Engineer: The target is a citrate-binding protein-like sequence from Prunus, possibly one domain of the protein: MINGPDSQIINSSYLLQGYNYSSGVWEFEAYGYVPYGTSSVCIMQVFGASAPHATTLMLRVYNGSLMYYTGPVLVPNIYDKWFKLNVIHDVDAAKLKVFIDGSLKLEADGRGGTSHAFKCGVYAQHNDSFYMESRWKHIQVLRK

The starting binder is a nanobody: EVQLVESGGGLVQAGGSLRLSCVASGITDSDSIMAWYRQPPGNERDWVATIGGSSKFYADSVKGRFTVSRDNAKNTLYLQMNSLEPEDTATYYCWDDDDEIWGQGTLVTVSS

Structure prediction before any mutation:
């Protein structure tokens, strides 16, 4: 199942949402791009968790570093270049894996929840940059 | 209002151990993403460790020596620091990502 056109530019606080899922193994695959200057911004997330939490995963950019929430750093400088992002969510095992350019950068536990969706774009965090932008192409959501 | 209070810092000889505590007030769910940071004298705040659910992540400089853990019944985050080195000298801060708050910090000094 393919979501989104060949490329999208998102430059206001907004996240594109894929299909909702509640079980199984799902993968988000896309190429992402963050121009210099976007900081304190979530660019990709797995929405849905056990209350009161909203997300099972957030990938954020702080000063060019791509991070799991506020740490660890997954990639120390992702500005001004396309990167391939793969996020695999095994709902029943409560496990997530994040790959950047084919290299495994993170394995994390799920945070519960009964419904999930992959989202990408820009979503402001505390002390965000005034200008926020991410670009996305070849977005695919795959069930395994 | 959620507050974080760190404790357990102090002066320790190189090779020694300390356990830092971060007690959270007002947190009703213990699955928050929490982290330890440290700020060496005259330097920026550096990430040390993160705990999310049961997943634990460490900076390369502390991996194998430091262990982050959480006691949900006490709303307390811990950092066990072993084999301390003078380069570990810093003020250590607790961070709660879901509530977006910092603690006040606790000073660790490692003497040679």
């Amino acid at each position: 199942m393919i979501n989104g056109p060949d490329s999208q530019i998102i430059n206001s606080s907004y996240l594109l949402q894929g299909y909702n899922y509640s079980s199984g193994v799902w993968e988000f695959e896309a190429y992402g791009y963050v121009p210099y200057g976007t900081s304190s911004v979530c660019i990709m997330q797995v929405f849905g968790a056990s209350a009161p939490h909203a997300t099972t995963l957030m990938l954020r950019v702080y000063n060019g570093s791509l991070m799991y929430y506020t740490g660890p750093v997954l990639v120390p400088n992702i500005y001004d270049k396309w990167f391939k992002l793969n996020v695999i969510h095994d709902v029943d095992a409560a496990k997530l894996k994040v790959f950047i350019d084919g290299s495994l950068k993170l394995e994390a536990d799920g945070r519960g929840g009964t419904s999930h969706a992959f989202k990408c774009g820009v979503y402001a965090q505390h002390n965000d940059s005034f200008y926020m932008e991410s670009r996305w192409k070849h977005i695919q959501v795959l069930r395994k | 209002e959620v507050q974080l209070v760190e404790s357990g810092g102090g002066l320790v000889q190189a090779g020694g151990s300390l356990r830092l505590s971060c007690v959270a007030s007002g947190i009703t769910d213990s699955d928050s993403i929490m982290a330890w940071y440290r700020q060496p004298p005259g330097n920026e705040r550096d990430w040390v460790a993160t705990i999310g659910g049961s997943s634990k992540f460490y900076a390369d400089s502390v991996k194998g020596r430091f262990t982050v853990s959480r006691d949900n019944a006490k709303n307390t985050l811990y950092l066990q620091m072993n084999s301390l080195e003078p380069e570990d000298t810093a003020t250590y801060y607790c961070w709660d990502d879901d509530d977006e708050i910092w603690g006040q910090g606790t000073l660790v000094t490692v003497s040679s």

How does it sit?

Analyst: Every structure and outcome here comes from a model's prediction, with nothing measured. Numbering is sequential along each chain, not by an antibody scheme.

In CDR1, binder Asp29 hydrogen-bonds to target His53, Asp31 uses its backbone to bond to target Arg111, and Ile33 rests against target Tyr68, Tyr69 and Arg111. In CDR2, binder Ser54 and Ser55 hydrogen-bond to target Asp109, while Phe57 lies on target Tyr68, Pro72, Leu106 and Ala108. In CDR3, binder Asp97 and Asp98 form salt bridges with target Arg60 and Arg111, respectively. Binder Tyr37, Trp47, Thr50 and Trp95 meet the target loop from Thr70 to Pro72.

Engineer: Is p.Ser54Thr + p.Phe57Ile harmful or helpful?

Analyst: Harmful, by prediction, so the start remains the working design. No reliable binding arrangement emerges. Isoleucine may cover the target patch around Tyr68 and Pro72 less well than a flat ring, or threonine's extra methyl may disturb the bonds to target Asp109. The pair leaves that open.

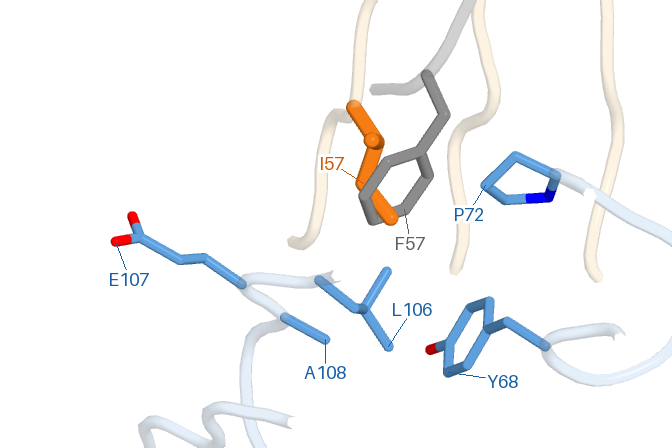
Binder p.Phe57Ile near target Tyr68, Pro72 and Leu106, with the old side chain gray, the new one orange and target residues blue. Dashes in these pictures mark polar contacts in a single prediction; the text follows the consensus of the predictions, so the two can differ.

Engineer: Is the effect of p.Asp31Asn + p.Gly52Leu + p.Glu100Arg on affinity positive, negative, or null?

Analyst: Strongly positive in the model, and this becomes the working design. Binder Asn31 keeps the backbone bond to target Arg111 and now also leans on it. Binder Gly52 only grazed target Asp109, whereas Leu52 presses against Arg111, whose hydrocarbon stem can suit a nonpolar partner. Binder 100 trades a faint touch on target His126 for a hydrogen bond to Gln125, though near the like-charged Arg60. Binder Ile33 loses target Tyr68. No single edit can take the credit.

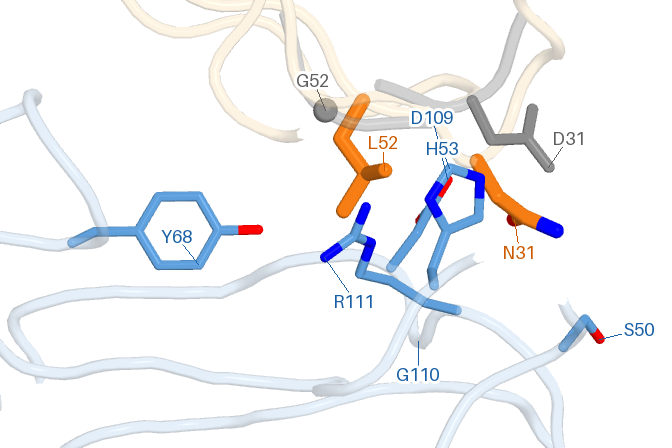
Binder p.Asp31Asn + p.Gly52Leu near target His53, Asp109 and Arg111.

Engineer: Would p.Arg100Glu tighten or loosen the grip on the target?

Analyst: Neither, the prediction says, and Arg100 stays. Glutamate gives up both the bond to target Gln125 and the repulsion from Arg60, finding no lasting partner. Those effects may cancel or both be small. The preceding gain therefore probably comes from binder 31, 52 or both.

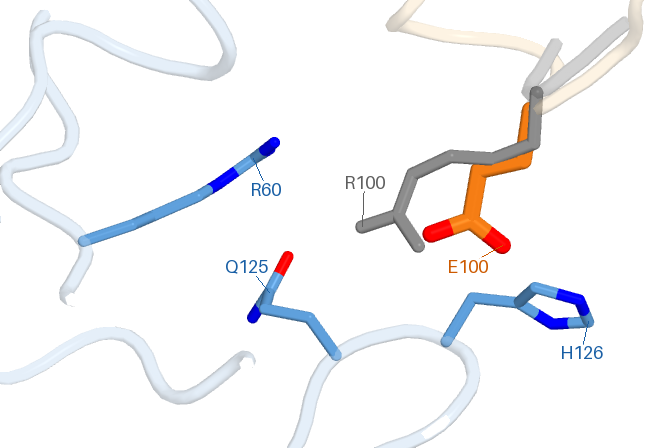
Binder p.Arg100Glu near target Arg60, Gln125 and His126.

Engineer: Is p.Asn31Phe harmful or helpful?

Analyst: Predicted to be helpful, and it joins the working design. Asparagine reached only target Arg111. Phenylalanine retains that backbone bond and spreads across target Ser50, His53, Arg111 and Gly112. A broad nonpolar side chain seems to fill the space between these loops better.

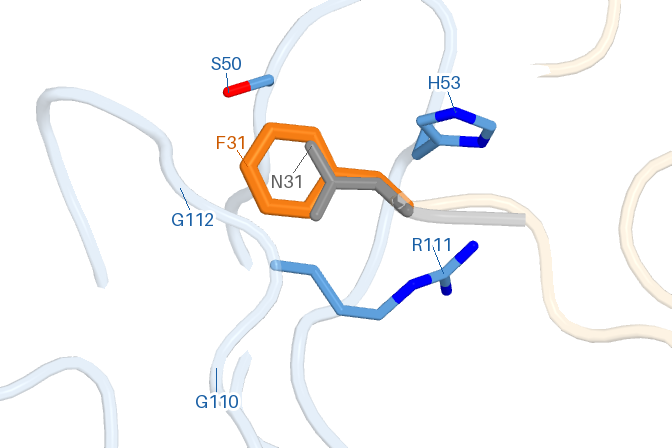
Binder p.Asn31Phe among target Ser50, His53, Arg111 and Gly112.

Engineer: What does p.Ser55Leu do to affinity?

Analyst: Its computed effect is strongly negative, so serine stays. Binder Ser55 hydrogen-bonded to both the side chain and backbone of target Asp109. Leucine merely rests on Ala108 and Asp109, with no hydroxyl to offer. Binder Thr50 also loses its bond to target Gly71, Ser54 its backbone bond to Asp109, and Phe57 its contact with Ala108. The small polar residue apparently helps seat the whole of CDR2.

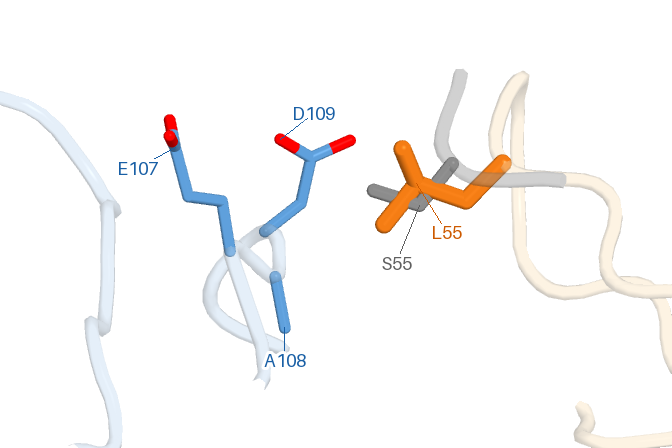
Binder p.Ser55Leu beside target Ala108 and Asp109.

Engineer: Would p.Ser32Glu + p.Trp95Gln tighten or loosen the grip?

Analyst: Loosen it greatly, by prediction, and neither is kept. The model cannot place the binder with confidence. Binder Trp95 had lain against target Thr70, while Ser32 only brushed target His53 and Arg111. Losing the large ring or adding a longer, charged side chain could each be responsible.

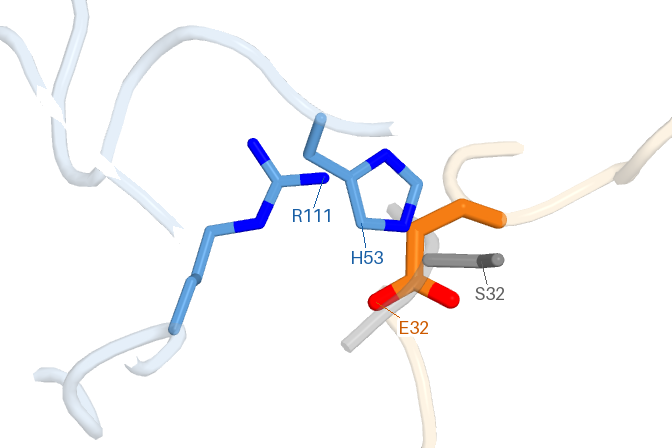
Binder p.Ser32Glu near target His53 and Arg111.

Engineer: Is p.Ile33Trp + p.Gly53Arg harmful or helpful?

Analyst: Helpful, according to the model, and both carry forward. Binder Ile33 touched target Tyr69 and Arg111, whereas tryptophan lies along the target's whole stretch of Tyr68, Tyr69, Thr70 and Gly71. Binder 53 goes from skimming target Asp109 to resting on it. Arginine's charge suits that neighbor, though no salt bridge appears. Either edit could contribute.

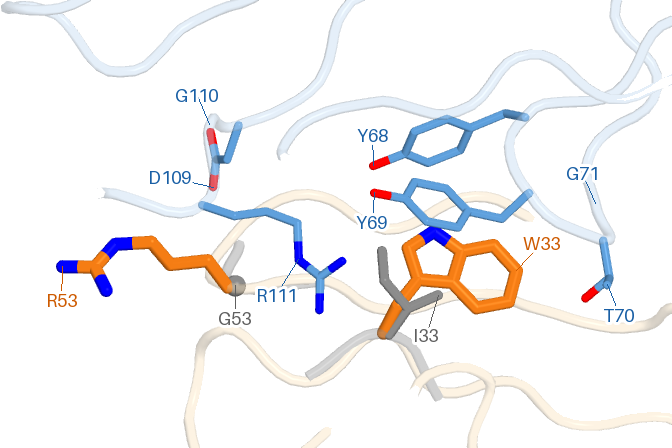
Binder p.Ile33Trp + p.Gly53Arg near target Tyr68 to Gly71 and Asp109.

Engineer: Is the effect of p.Trp33Val + p.Asp97Gln positive, negative, or null?

Analyst: Negative for predicted affinity, so the working design stands. Valine reaches only target Tyr69 and Arg111. Binder Gln97 still touches target Tyr69, but replaces the salt bridge to Arg60 with hydrogen bonds to Arg60 and Thr70. Binder Phe31 also slips off target His53. Reduced coverage and the lost charge pair are both plausible costs.

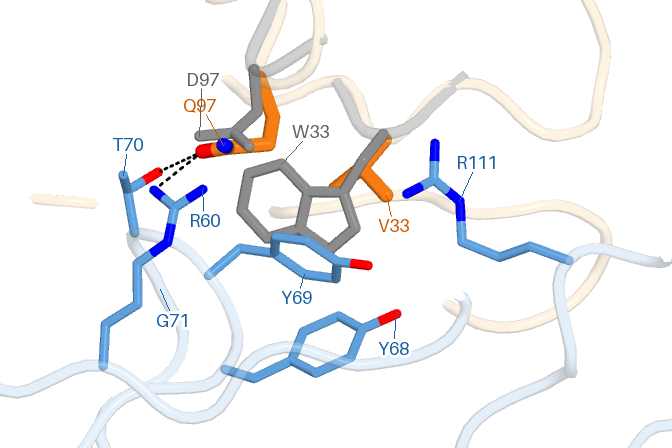
Binder p.Trp33Val + p.Asp97Gln near target Arg60, Tyr69 and Thr70.

Engineer: Would p.Asp29Ser + p.Leu52Glu + p.Asp97Phe tighten or loosen the grip?

Analyst: The model expects it to loosen sharply, and all three are dropped. With no dependable pose, I can only point to what they replace: binder Asp29's bond to target His53, Leu52's packing on target Arg111, and Asp97's salt bridge to target Arg60. Glutamate might pair with Arg111, but it could also be repelled by nearby target Asp109.

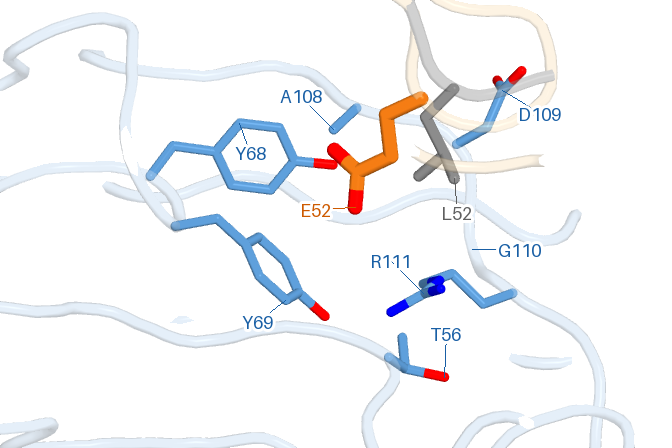
Binder p.Leu52Glu, overlaid on the working design's pose, near target Tyr68, Asp109 and Arg111.

Engineer: Is p.Trp33Phe + p.Arg53Gln + p.Asp97Gly harmful or helpful?

Analyst: Very harmful in the prediction, and none is adopted. The binder's placement becomes uncertain. The edits shrink the ring over target Tyr68 to Gly71, remove the positive charge beside target Asp109, and delete the acid facing target Arg60. Their shares cannot be separated.

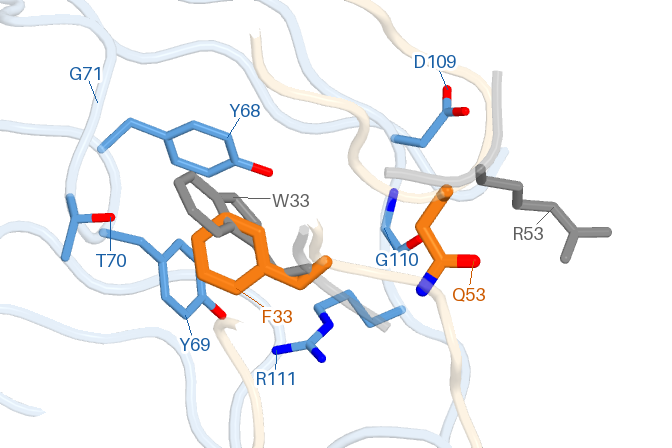
Binder p.Trp33Phe + p.Arg53Gln, overlaid on the working design's pose, near target Tyr68 to Gly71 and Asp109.

Engineer: How does p.Phe31Gln + p.Leu52Thr affect affinity?

Analyst: The predicted effect is heavily negative, so the working design is unchanged. No trustworthy pose remains. Binder Phe31 and Leu52 both lay against target Arg111, and both become more polar. Losing that nonpolar cover is a reasonable explanation, without singling out either site.

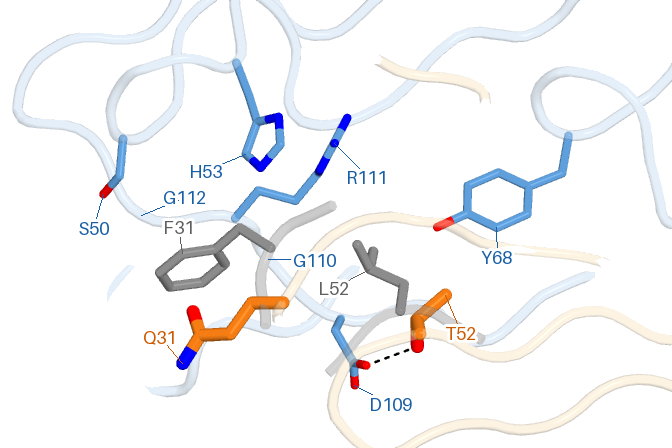
Binder p.Phe31Gln + p.Leu52Thr near target His53, Tyr68 and Arg111.

Engineer: Would p.Phe31Asn + p.Trp33Val + p.Arg53Thr tighten or loosen the grip?

Analyst: Loosen it a great deal, as modelled, and the candidate is set aside. Binder Asn31 keeps target Arg111 but gives up Ser50, His53 and Gly112. Binder Val33 holds only target Tyr69, while binder Thr53 still touches target Asp109. The shrunken CDR1 footprint fits the earlier preference for phenylalanine over asparagine, though the lost arginine may matter too.

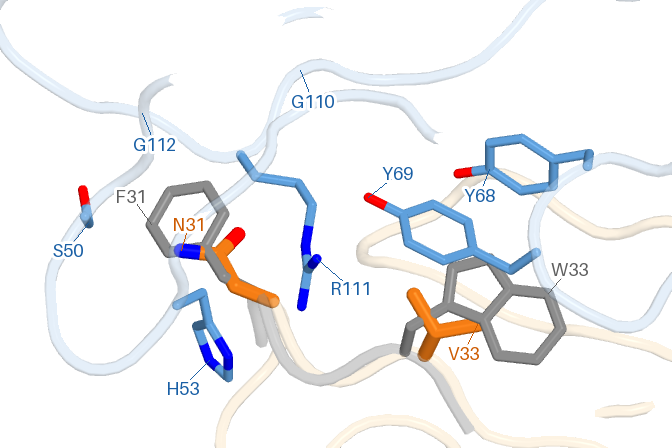
Binder p.Phe31Asn + p.Trp33Val near target His53, Tyr69 and Arg111.

Engineer: Is p.Phe31Leu + p.Leu52Val harmful or helpful?

Analyst: Neither, going by the prediction, so Phe31 and Leu52 stay. Binder Leu31 loses target Ser50 and Gly112 but retains His53 and Arg111, backbone bond included. Binder Val52 keeps target Arg111 and adds Tyr68. Compared with the glutamine and threonine pair, this suggests that nonpolar character matters more here than exact shape.

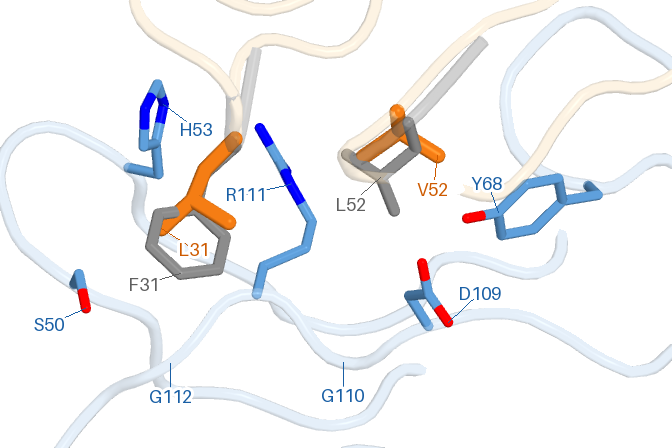
Binder p.Phe31Leu + p.Leu52Val near target His53, Tyr68 and Arg111.

Engineer: Is the effect of p.Asp29Gly + p.Ser32Glu + p.Phe57Trp positive, negative, or null?

Analyst: Computed affinity falls steeply, and nothing carries forward. The model settles on no convincing arrangement. Glycine removes the side chain that faced target His53, glutamate lengthens binder 32 beside target His53 and Arg111, and tryptophan may overfill the patch around target Pro72. Both candidates containing binder Glu32 fare badly, but neither isolates it.

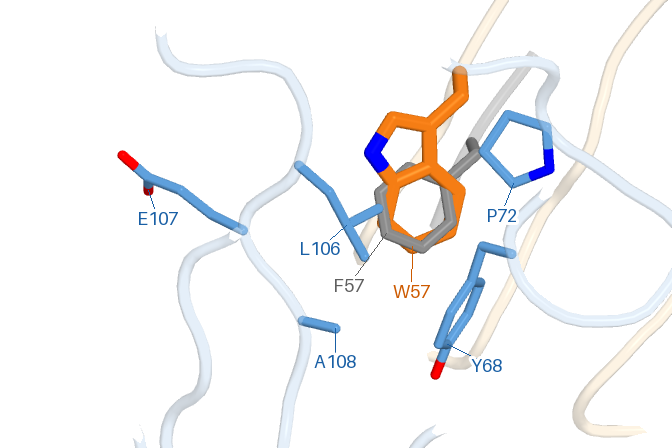
Binder p.Phe57Trp near target Tyr68, Pro72, Leu106 and Ala108.

Engineer: Would p.Leu52Gly + p.Arg100Glu tighten or loosen the grip?

Analyst: A much looser grip is predicted, with no secure pose, so both are discarded. Exchanging binder Arg100, the partner of target Gln125, made little difference alone on an earlier working design. That points to the loss of binder Leu52, since glycine has no side chain to lay against target Arg111 and makes the loop more flexible.

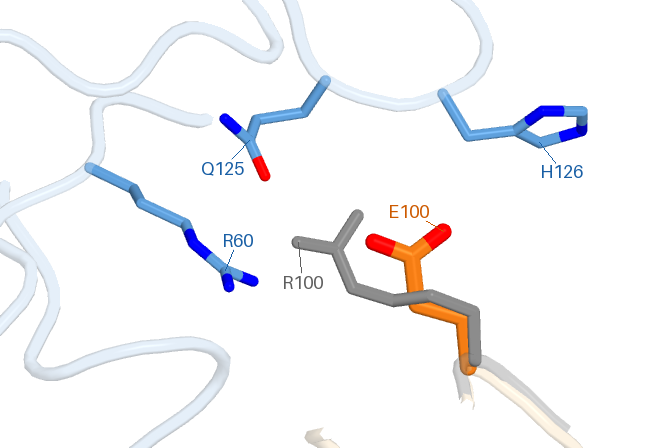
Binder p.Arg100Glu, overlaid on the working design's pose, near target Arg60, Gln125 and His126.

Engineer: Is p.Trp33Phe + p.Thr50Leu + p.Phe57Tyr harmful or helpful?

Analyst: Severely harmful, the model suggests, and the working design holds. The binding arrangement is unresolved. Binder 33 gets a smaller ring, Leu50 lacks threonine's hydroxyl for bonding to the backbone of target Gly71, and Tyr57 brings a hydroxyl to a largely nonpolar patch. All three act around target Tyr68 to Pro72, and any could upset the fit.

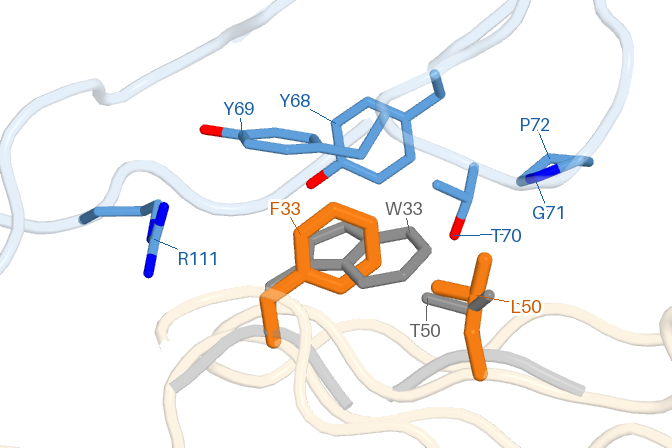
Binder p.Trp33Phe + p.Thr50Leu, overlaid on the working design's pose, near target Tyr68 to Pro72.

Engineer: What is the effect of p.Trp33Ala on affinity?

Analyst: Strongly negative, as computed, so tryptophan stays. Alanine abandons target Tyr68 to Gly71 and only grazes Arg111. Because this edit stands alone, it directly supports the value of a large side chain at binder 33 in the working design.

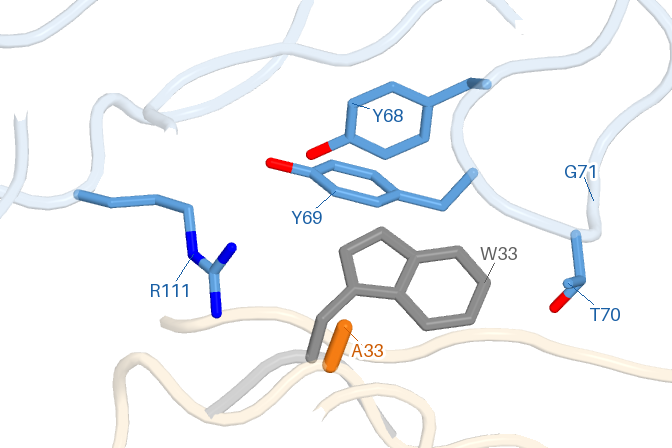
Binder p.Trp33Ala near target Tyr68 to Gly71 and Arg111.

Engineer: Would p.Phe31Arg + p.Ser55Arg tighten or loosen the grip?

Analyst: Loosen it drastically, by prediction, and neither is retained. The model finds no credible placement. Binder Arg31 would put a positive charge where phenylalanine lay against target Arg111. Binder Arg55 complements target Asp109 in charge, but may be too long to reproduce serine's close hydrogen bonds.

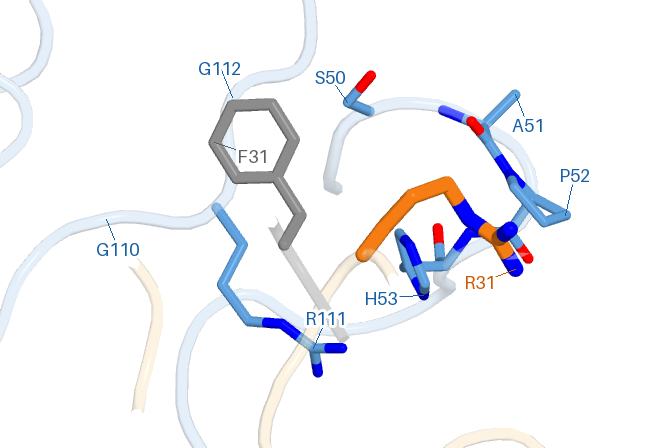
Binder p.Phe31Arg, overlaid on the working design's pose, near target Ser50, His53 and Arg111.

Engineer: Which design comes out best?

Analyst: The one carrying p.Asp31Phe + p.Ile33Trp + p.Gly52Leu + p.Gly53Arg + p.Glu100Arg. It is predicted to bind far better than the start, with a confidently modelled interface.

Its sequence is: EVQLVESGGGLVQAGGSLRLSCVASGITDSFSWMAWYRQPPGNERDWVATILRSSKFYADSVKGRFTVSRDNAKNTLYLQMNSLEPEDTATYYCWDDDDRIWGQGTLVTVSS

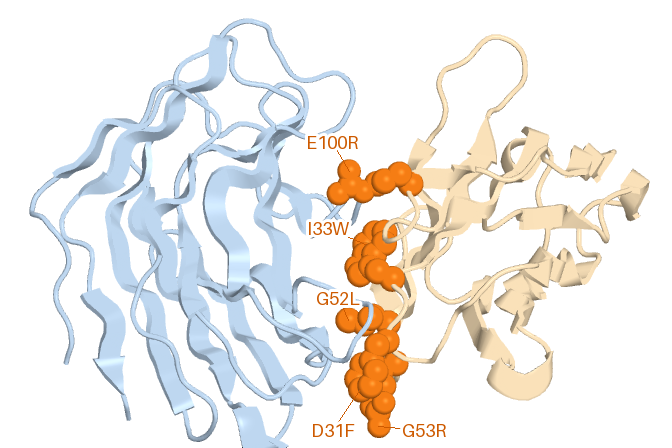
The final complex, with the target pale blue, the binder pale orange and side chains that differ from the start as orange spheres.

Engineer: What does this target want from a binder?

Analyst: The predictions favor tryptophan at binder 33 along target Tyr68 to Gly71, and nonpolar side chains at binder 31 and 52 against target Arg111. Phenylalanine with leucine and leucine with valine serve about equally there. They also favor small, hydrogen-bonding serine at binder 55 against target Asp109. Binder 100 appears tolerant of either charge, and the contribution of binder Arg53 is unresolved.

Binder Asp29, Thr50, Ser54, Phe57, Trp95 and Asp97 look worth preserving, especially Asp97's salt bridge to target Arg60, although each changes only alongside other edits. The predictions argue against shrinking binder 33, making 31 and 52 polar, stripping the side chain from 52, or putting bulk at 55.